# Mutations in a minibinder against a Flammeovirga acyltransferase domain protein

The target was the acyltransferase MbtK/IucB-like conserved domain-containing protein from Flammeovirga sp. SJP92.

Target sequence: MVEFYYAPKDRVGQHYDAKIGDYGFHILAGPKEMVISQFTTHIFVYLLTFLFQQEEVERVVVEPDVNNEKIHVLNKRAGFIYDKKIEFEEKTAFLAFNNRSSFQKALDNIQLP

Starting binder sequence: MEEEELEEIEEEEKEFIKFLIEIINHVRFRDEKTKKYQDFLKKFRDLFISLINEAKLEEKPENLPEFIYDYLKKSFKKIKN

The predicted pose of the binder on its target:
């Protein structure tokens, strides 16, 4: 399941200077041990392509759990630039951002499996 | 072994499409401003429909995930900003 959110109205917006154009997404896996397929990069590209097609989306934000090593590889591959750690009640997360320039650069460097 | 490899490749393409369909059917917006975000979600699903229609117009691509990636890359490059 994928969940979109508007960062200024989300709890993440309390941890940084959230802008009106800031949107986020969360990929909700099934069982915690669900194997991410070779196509997970394609899913990130789908989500970010869609988001950046929306005029109101200026910047995309994610807050992955610091312990999720696989997601950090995927986020960085998709052009997310990591900023800082933030604390939620249930996890310590990284705060990371993407924009059209960073995503364009990432698209130029992504290699398909 | 070779037949298993062919079935695995075809099975992986089916798994990718199933995963994308699962996302399309269960995608949500956390905020309750429903009309704006329902239009947002409709546009999200429309991108999937556009991908499928484009794949049908081609001579059935041999690697559907690669075709989808190339289509998405082209779609993004059409964006001025």
């Amino acid at each position: 399941m994928v969940e979109f959110y508007y960062a200024p109205k989300d709890r993440v917006g309390q941890h940084y200077d959230a802008k009106i154009g800031d949107y986020g997404f969360h990929i909700l896996a099934g069982p915690k041990e669900m194997v991410i397929s070779q196509f997970t990069t394609h899913i990130f590209v789908y989500l970010l392509t869609f988001l950046f097609q929306q005029e109101e989306v200026e910047r995309v934000v994610v807050e992955p759990d610091v312990n999720n090593e696989k997601i950090h590889v995927l986020n960085k591959r998709a052009g997310f630039i990591y900023d800082k750690k933030i604390e939620f009640e249930e996890k310590t997360a990284f705060l990371a951002f993407n924009n059209r320039s960073s995503f364009q650069k990432a698209l130029d460097n992504i290699q398909l499996p | 072994m070779e037949e298993e490899e062919l079935e695995e490749i075809e099975e992986e393409e089916k798994e990718f499409i199933k995963f994308l369909i699962e996302i399309i059917n269960h995608v949500r917006f956390r905020d309750e401003k429903t009309k704006k975000y329902q239009d947002f979600l409709k546009k999200f699903r429309d991108l999937f429909i556009s991908l499928i229609n484009e794949a049908k117009l081609e001579e059935k691509p041999e690697n559907l995930p690669e075709f989808i990636y190339d289509y998405l890359k082209k779609s993004f490059k059409k964006i001025k900003n």

All structures and outcomes below were computational predictions, not experimental measurements.

## 1. Val27 to Pro, Leu47 to Asn, Leu51 to Phe

In the starting design, the first baseline, binder strand residue Val27 lay against target Val2 and Phe4. In binder helix 2, Leu47 touched target Tyr46 and Phe50, and Leu51 touched target Tyr46. The candidate greatly underperformed in silico and was discarded. It could not be placed reliably on the target, so its contacts offered no way to separate the three mutations.

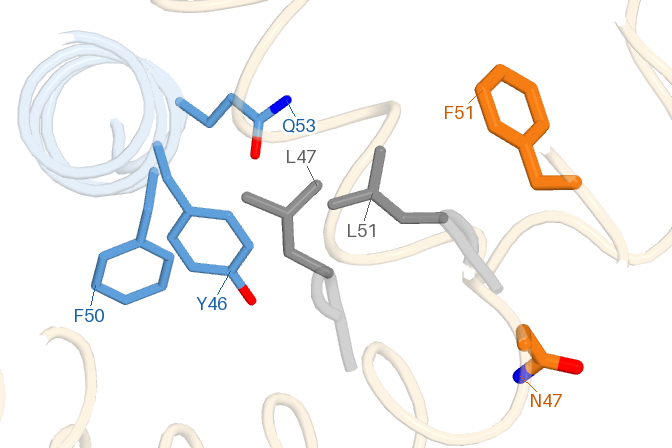
Binder Leu47 to Asn and Leu51 to Phe, overlaid on the earlier pose near target Tyr46, Phe50 and Gln53, with old side chains gray, new ones orange and target residues blue. Each close-up shows one of several predicted models, with close polar atoms joined by dashes; the discussion ignores those that don't recur across predictions.

## 2. Glu13 to Lys, Val27 to Pro

Binder Glu13, in helix 1, only grazed target Phe39, while binder Val27 contacted target Val2 and Phe4. The candidate matched the baseline in silico and was not kept. Binder Lys13 stayed peripheral, Pro27 made little contact, and His26 lost target Met1. Tolerance of proline here suggested that the helix 2 mutations had contributed to the first candidate's result.

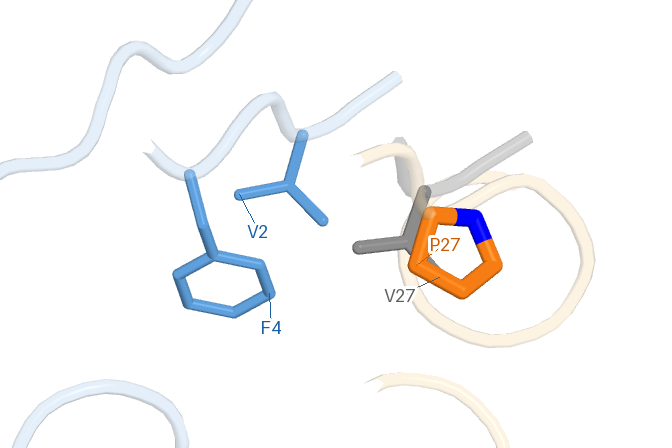
Binder Val27 to Pro beside target Val2 and Phe4.

## 3. Phe48 to Leu, Phe76 to Val

Binder Phe48 lay against target Tyr46 and hydrogen-bonded to it through its backbone. Binder Phe76, in helix 3, contacted target Phe52, Arg100, Phe103, Gln104 and Leu107. In silico performance was about unchanged, and the baseline stood. Neither smaller residue held a steady contact. Target Tyr46 also lost binder Ile24 and Phe44 but gained Phe16 and Ile68, a repacking that may have compensated.

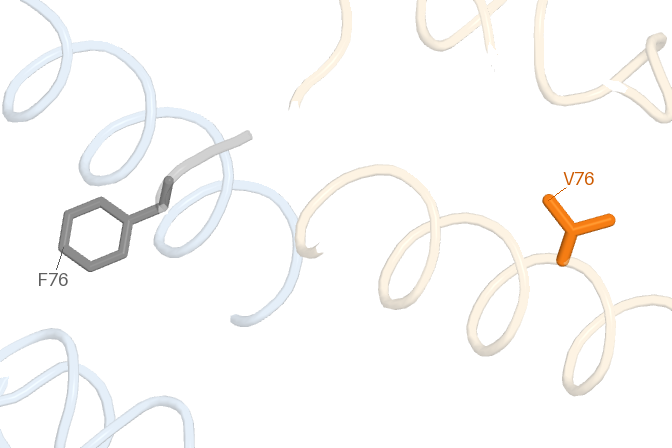
Binder Phe76 to Val, with the old binder overlaid on the new pose and no target residue close enough to draw.

## 4. Leu20 to Met, Asn81 to Gln

Binder Leu20, in helix 1, touched target Tyr46, and the C-terminal Asn81 had no stable partner. This candidate outperformed the baseline in silico and replaced it. Binder Met20 reached both Ile43 and Tyr46 of the target, and Gln81 reached target Arg100, although binder Ile24 lost target Tyr46. The longer, flexible methionine plausibly fitted the hydrophobic face of the target helix better.

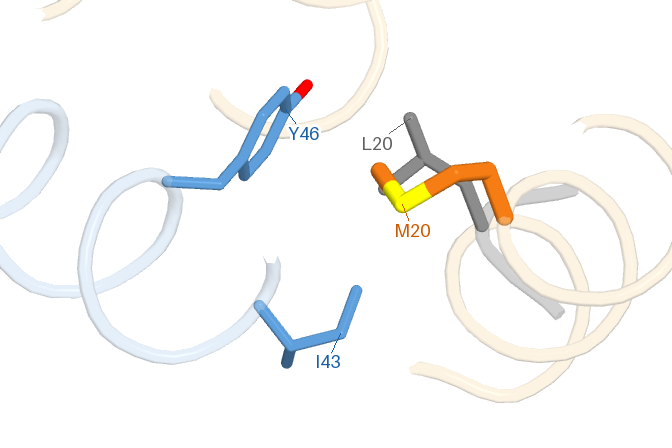
Binder Leu20 to Met beside target Ile43 and Tyr46.

## 5. Gln81 to Asn

This mutation reverted binder Gln81, which rested on target Arg100. The candidate ran level with the baseline in silico, and Gln81 was retained. The terminal contact disappeared, as did that between binder Phe29 and target Tyr6. Since the reversal cost little, Met20 probably accounted for the preceding gain.

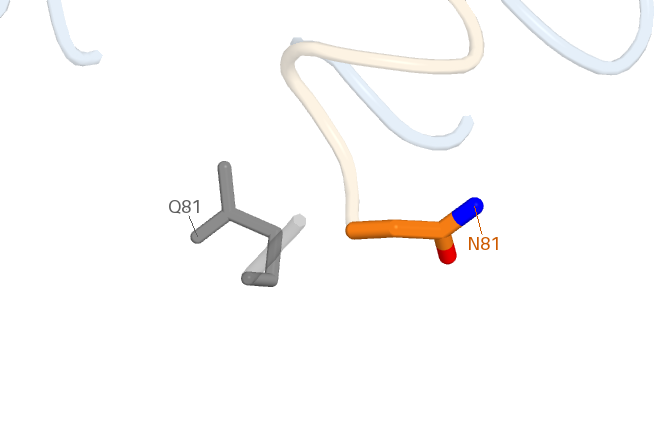
Binder Gln81 to Asn, with the old binder overlaid on the new pose and no target residue within drawing range.

## 6. Phe76 to Tyr

Binder Phe76 sat among target Phe52, Arg100, Phe103, Gln104 and Leu107. Tyrosine performed comparably in silico and was not adopted. It preserved those contacts, added target Thr49 and hydrogen-bonded to the backbone of target Arg100. The new bond may merely have repaid the cost of removing water from the hydroxyl.

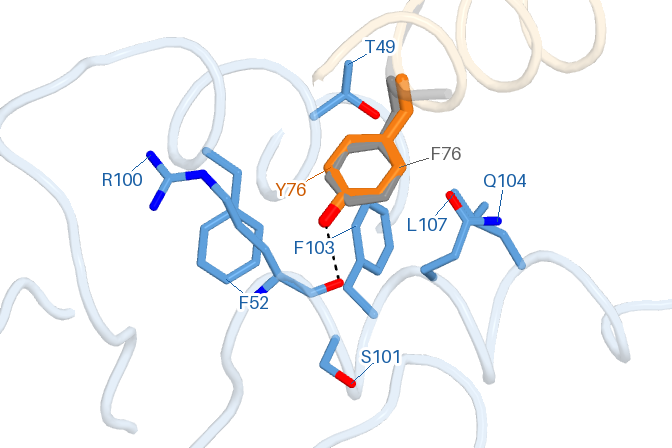
Binder Phe76 to Tyr among target Thr49, Phe52, Arg100, Phe103, Gln104 and Leu107.

## 7. Glu12 to Asp, Phe19 to Thr, Leu72 to Ile

In binder helix 1, Glu12 hydrogen-bonded to target Gln38, and Phe19 touched target Glu33, Ile36 and Ile43. In helix 3, Leu72 covered target Val45, Tyr46 and Thr49. No clear difference emerged in silico, so the baseline remained. Binder Asp12 kept the bond and added target Phe39, Ile72 kept the same partners, and Thr19 only brushed target Met34 and Ile43. A ring at binder position 19 appeared dispensable in this combination.

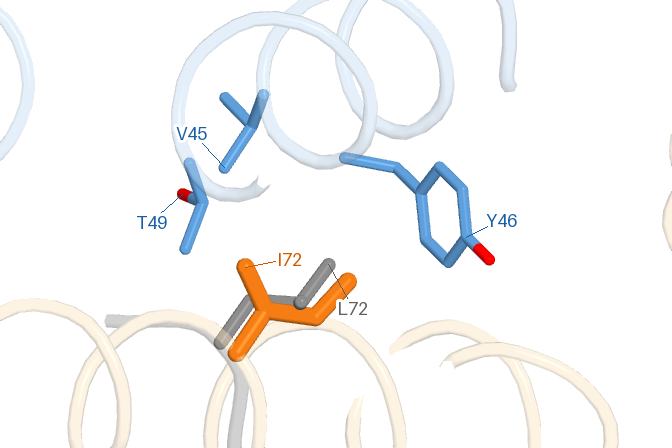
Binder Leu72 to Ile against target Val45, Tyr46 and Thr49.

## 8. Phe16 to Tyr, Phe29 to Tyr, Tyr69 to Arg

Binder Phe16 contacted target Phe39 and His42, while Phe29 lay across target strand residues Phe4, Tyr5, Tyr6 and Tyr23. Binder Tyr69, in helix 3, met target Val45, Leu107, Ile110 and Leu112. The combination underperformed in silico by a wide margin and was dropped. Binder Tyr16 kept its partners, but Tyr29 retained only target Phe4 and Tyr5, and Arg69 only target Ile110. Placing a charge against aliphatic side chains was a plausible cause, though the losses at position 29 could also have mattered.

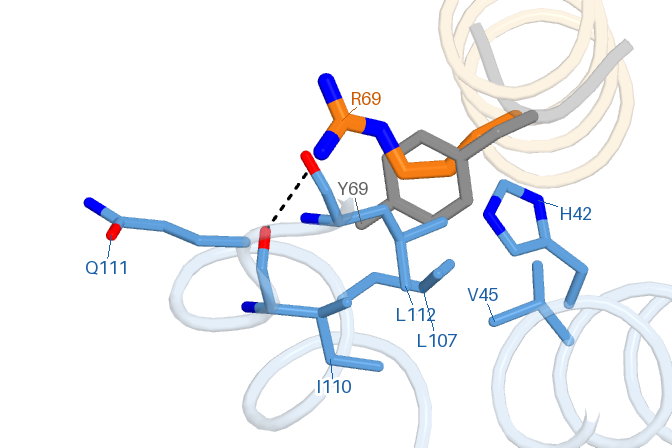
Binder Tyr69 to Arg near target Val45, Leu107, Ile110 and Leu112.

## 9. Phe19 to Tyr, Tyr69 to Leu, Ser75 to Leu

Binder Phe19 touched target Glu33, Ile36 and Ile43; Tyr69 touched target Val45, Leu107, Ile110 and Leu112; and Ser75 grazed target Gln53. Together the mutations outperformed the baseline in silico, and all were carried forward. Binder Tyr19 settled on target Phe39 and Ile43, Leu69 on target Val45 and Leu112, and Leu75 lightly met target Thr49 and Gln53. Binder Lys73 gained a hydrogen bond to the backbone of target Ile110. Leucine probably suited the nonpolar patch facing position 69, but no mutation could be credited individually.

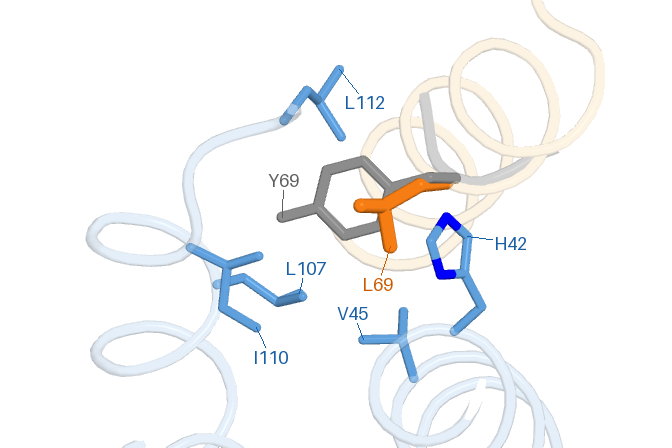
Binder Tyr69 to Leu near target Val45, Leu107, Ile110 and Leu112.

## 10. Tyr19 to Ile, Lys80 to Ser

Binder Tyr19 rested on target Phe39 and Ile43, and Lys80, in the terminal loop, on target Arg100. The candidate was roughly on par in silico and was set aside. Binder Ile19 contacted target Met34 and Ile43, Ser80 skimmed target Gln104, and Met20 lost target Ile43. Position 19 again seemed able to do without a ring.

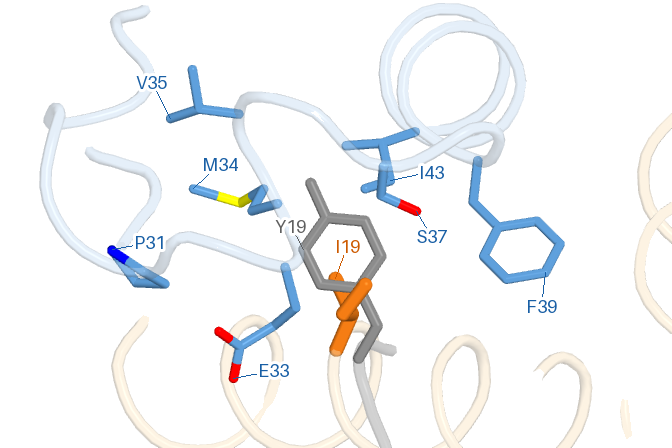
Binder Tyr19 to Ile near target Met34, Phe39 and Ile43.

## 11. Tyr19 to Trp, Leu47 to Tyr, Leu72 to Phe

Binder Tyr19 contacted target Phe39 and Ile43, Leu47 target Tyr46 and Phe50, and Leu72 target Val45, Tyr46 and Thr49. With all three enlarged, the candidate underperformed in silico and was rejected. Binder Tyr47 added a hydrogen bond to target Gln53, but Trp19 lost target Phe39 and Phe72 lost target Val45. One or more of the bulkier rings may have fitted poorly against the target helix.

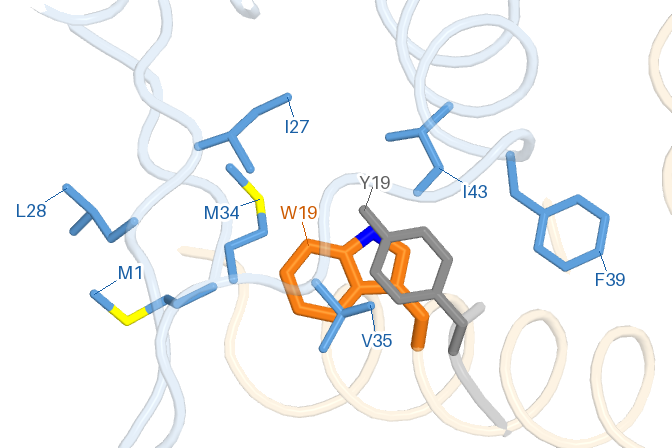
Binder Tyr19 to Trp near target Met34, Val35, Phe39 and Ile43.

## 12. Glu12 to Asp, Leu72 to Ile

In this baseline, binder Glu12 only skirted target Gln38 and Phe39, while Leu72 covered target Val45, Tyr46 and Thr49. The pair underperformed in silico, leaving the baseline intact. Binder Asp12 hydrogen-bonded to target Gln38 and touched Phe39, and Ile72 kept its partners, but binder Pro65 lost its backbone hydrogen bond to target His42. These contacts did not clearly explain the decline. Both mutations had been tolerated in candidate 7, so their effect apparently depended on the surrounding sequence.

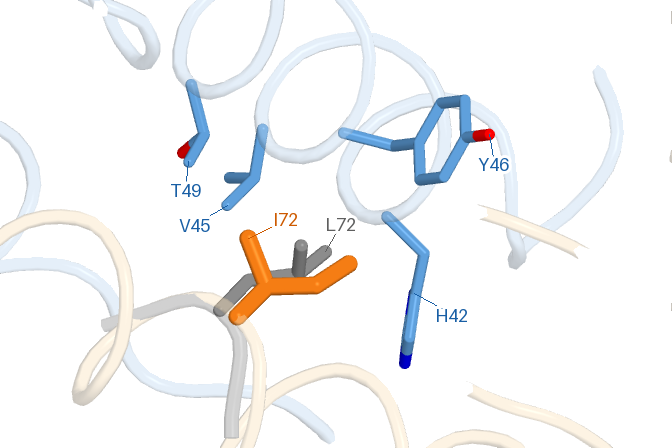
Binder Leu72 to Ile near target His42, Val45, Tyr46 and Thr49.

## 13. Phe16 to Tyr

Binder Phe16 lay against target Phe39 and His42. Adding the hydroxyl left in silico performance essentially the same, and phenylalanine stayed. Both contacts persisted, while binder Glu15 gained target Phe39 and Leu69 gained target His42. Although the baseline had since changed, this pointed to positions 29 and 69 as the likelier sources of candidate 8's decline.

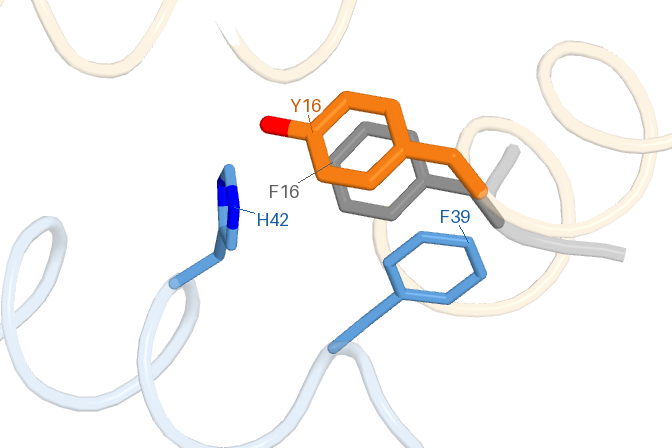
Binder Phe16 to Tyr beside target Phe39 and His42.

## 14. Phe29 to Lys, Arg30 to Leu, Glu66 to Asp

Binder Phe29 contacted target Phe4, Tyr5 and Tyr23, and Glu66, in helix 3, touched target Leu112. Binder Arg30, just past the strand, lay on target Tyr5, formed salt bridges with target Glu3 and Asp10, and hydrogen-bonded to target His26 and the Phe4 backbone. In silico, the candidate underperformed severely and was not retained. The pose shifted, binder Lys29 and Asp66 made only glancing contacts, and Leu30 kept only target Tyr5. Losing aromatic packing and charge pairing together probably loosened the binder's hold on the target strand.

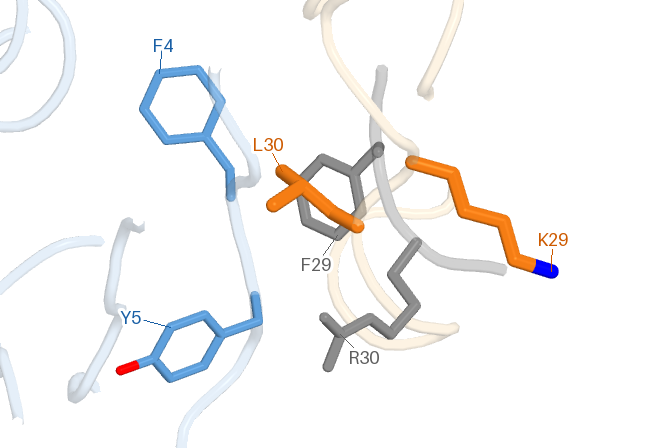
Binder Arg30 to Leu and Phe29 to Lys near target Phe4 and Tyr5, with the old binder overlaid on the new pose.

## 15. Pro65 to Ile, Phe76 to Glu

Binder Pro65, in helix 3, touched target Phe39 and His42, with a backbone hydrogen bond to the latter. Binder Phe76 contacted target Phe52, Arg100, Phe103, Gln104 and Leu107. The baseline outperformed this candidate in silico and was kept. Binder Ile65 lost the bond, while Glu76 lost target Phe52 and Arg100 but gained a backbone hydrogen bond to target Gln104. Valine and tyrosine had been tolerated at position 76, so any penalty there more likely reflected charge in a hydrophobic site than a need for phenylalanine. The proline's removal may also have contributed.

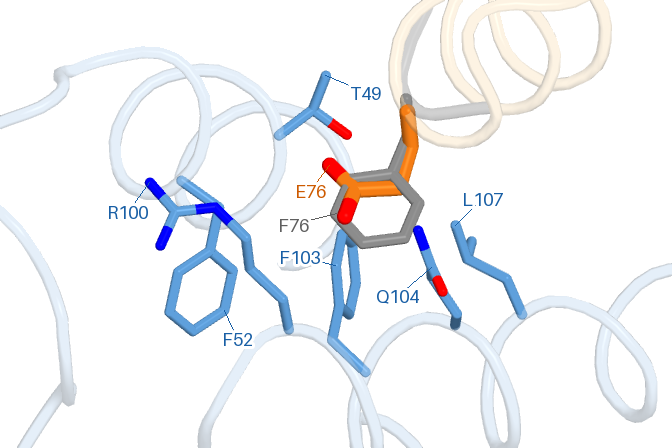
Binder Phe76 to Glu near target Phe52, Arg100, Phe103, Gln104 and Leu107.

## 16. Ile68 to Ala

Binder Ile68, in helix 3, had no consistent target contact. The alanine candidate outperformed the baseline in silico and took its place. Binder Ala68 likewise had no steady partner, but Leu69 gained target His42 and Leu51 lost target Tyr46. The contacts did not explain the gain; the small, helix-favoring residue may have let the binder's helices settle differently.

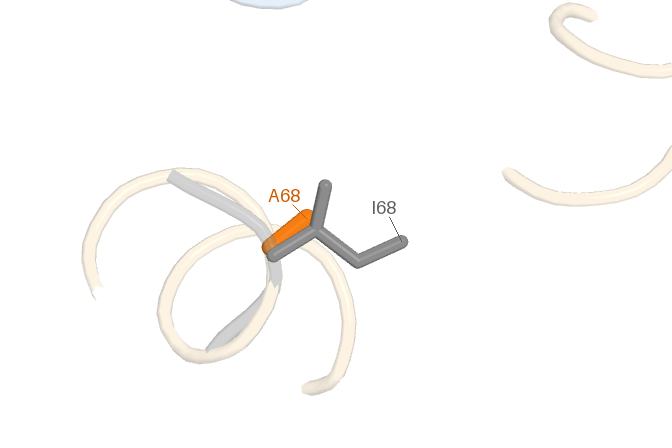
Binder Ile68 to Ala, with no target residue near enough to show.

## 17. Lys43 to Arg, Leu47 to Asn, Phe48 to Leu

In binder helix 2, Lys43 touched target Phe50, Leu47 touched target Tyr46 and Phe50, and Phe48 lay against target Tyr46. The candidate substantially underperformed in silico and was discarded. Binder Arg43 added a hydrogen bond to target Gln54 and a salt bridge with Glu56, and Leu48 kept its contacts. However, binder Asn47 lost target Phe50, and Met20 lost target Tyr46. Asn47 was the likeliest cause: it put a polar amide against aromatic rings and had also appeared in candidate 1, whereas Leu48 had been tolerated in candidate 3.

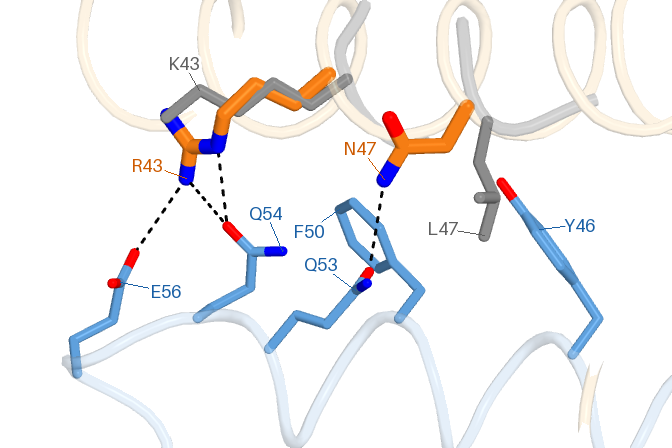
Binder Leu47 to Asn and Lys43 to Arg near target Tyr46, Phe50, Gln54 and Glu56.

## Final design and target preferences

Candidate 16 was the best overall and far outperformed the starting design in silico, with a confidently predicted interface. It carried Phe19 to Tyr, Leu20 to Met, Ile68 to Ala, Tyr69 to Leu, Ser75 to Leu and Asn81 to Gln.

Final binder sequence: MEEEELEEIEEEEKEFIKYMIEIINHVRFRDEKTKKYQDFLKKFRDLFISLINEAKLEEKPENLPEFALDYLKKLFKKIKQ

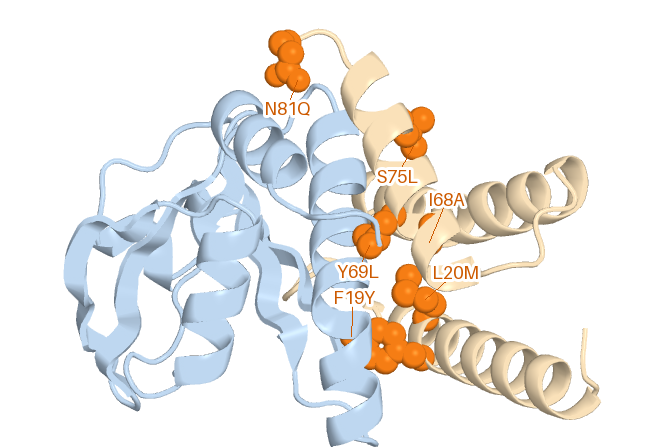
The final complex, with the target pale blue, the binder pale orange and side chains differing from the start as orange spheres.

The predictions favored hydrophobic coverage of the target helix bearing Phe39, Ile43, Tyr46 and Phe50. The binder supplied this through an aromatic residue at 16, Met20, Phe40, Phe44, Leu47 and Leu72. At the target's N-terminal strand, they favored backbone pairing through binder Arg28 and Arg30, with Phe29 against the target's aromatic rings and Arg30 paired with target Glu3 and Asp10. In binder helix 3, they favored alanine at 68, leucine at 69 against target Val45 and Leu112, and an uncharged residue at 76, facing target Phe52 and Phe103.

Mutations to avoid, inferred from combinations, were asparagine at binder position 47, charge at 29, 69 or 76, removal of Arg30 or Pro65, and joint enlargement of 19, 47 and 72. Extra hydrogen bonds and salt bridges did not rescue candidates that lost hydrophobic packing, so the predictions favored preserving that packing first.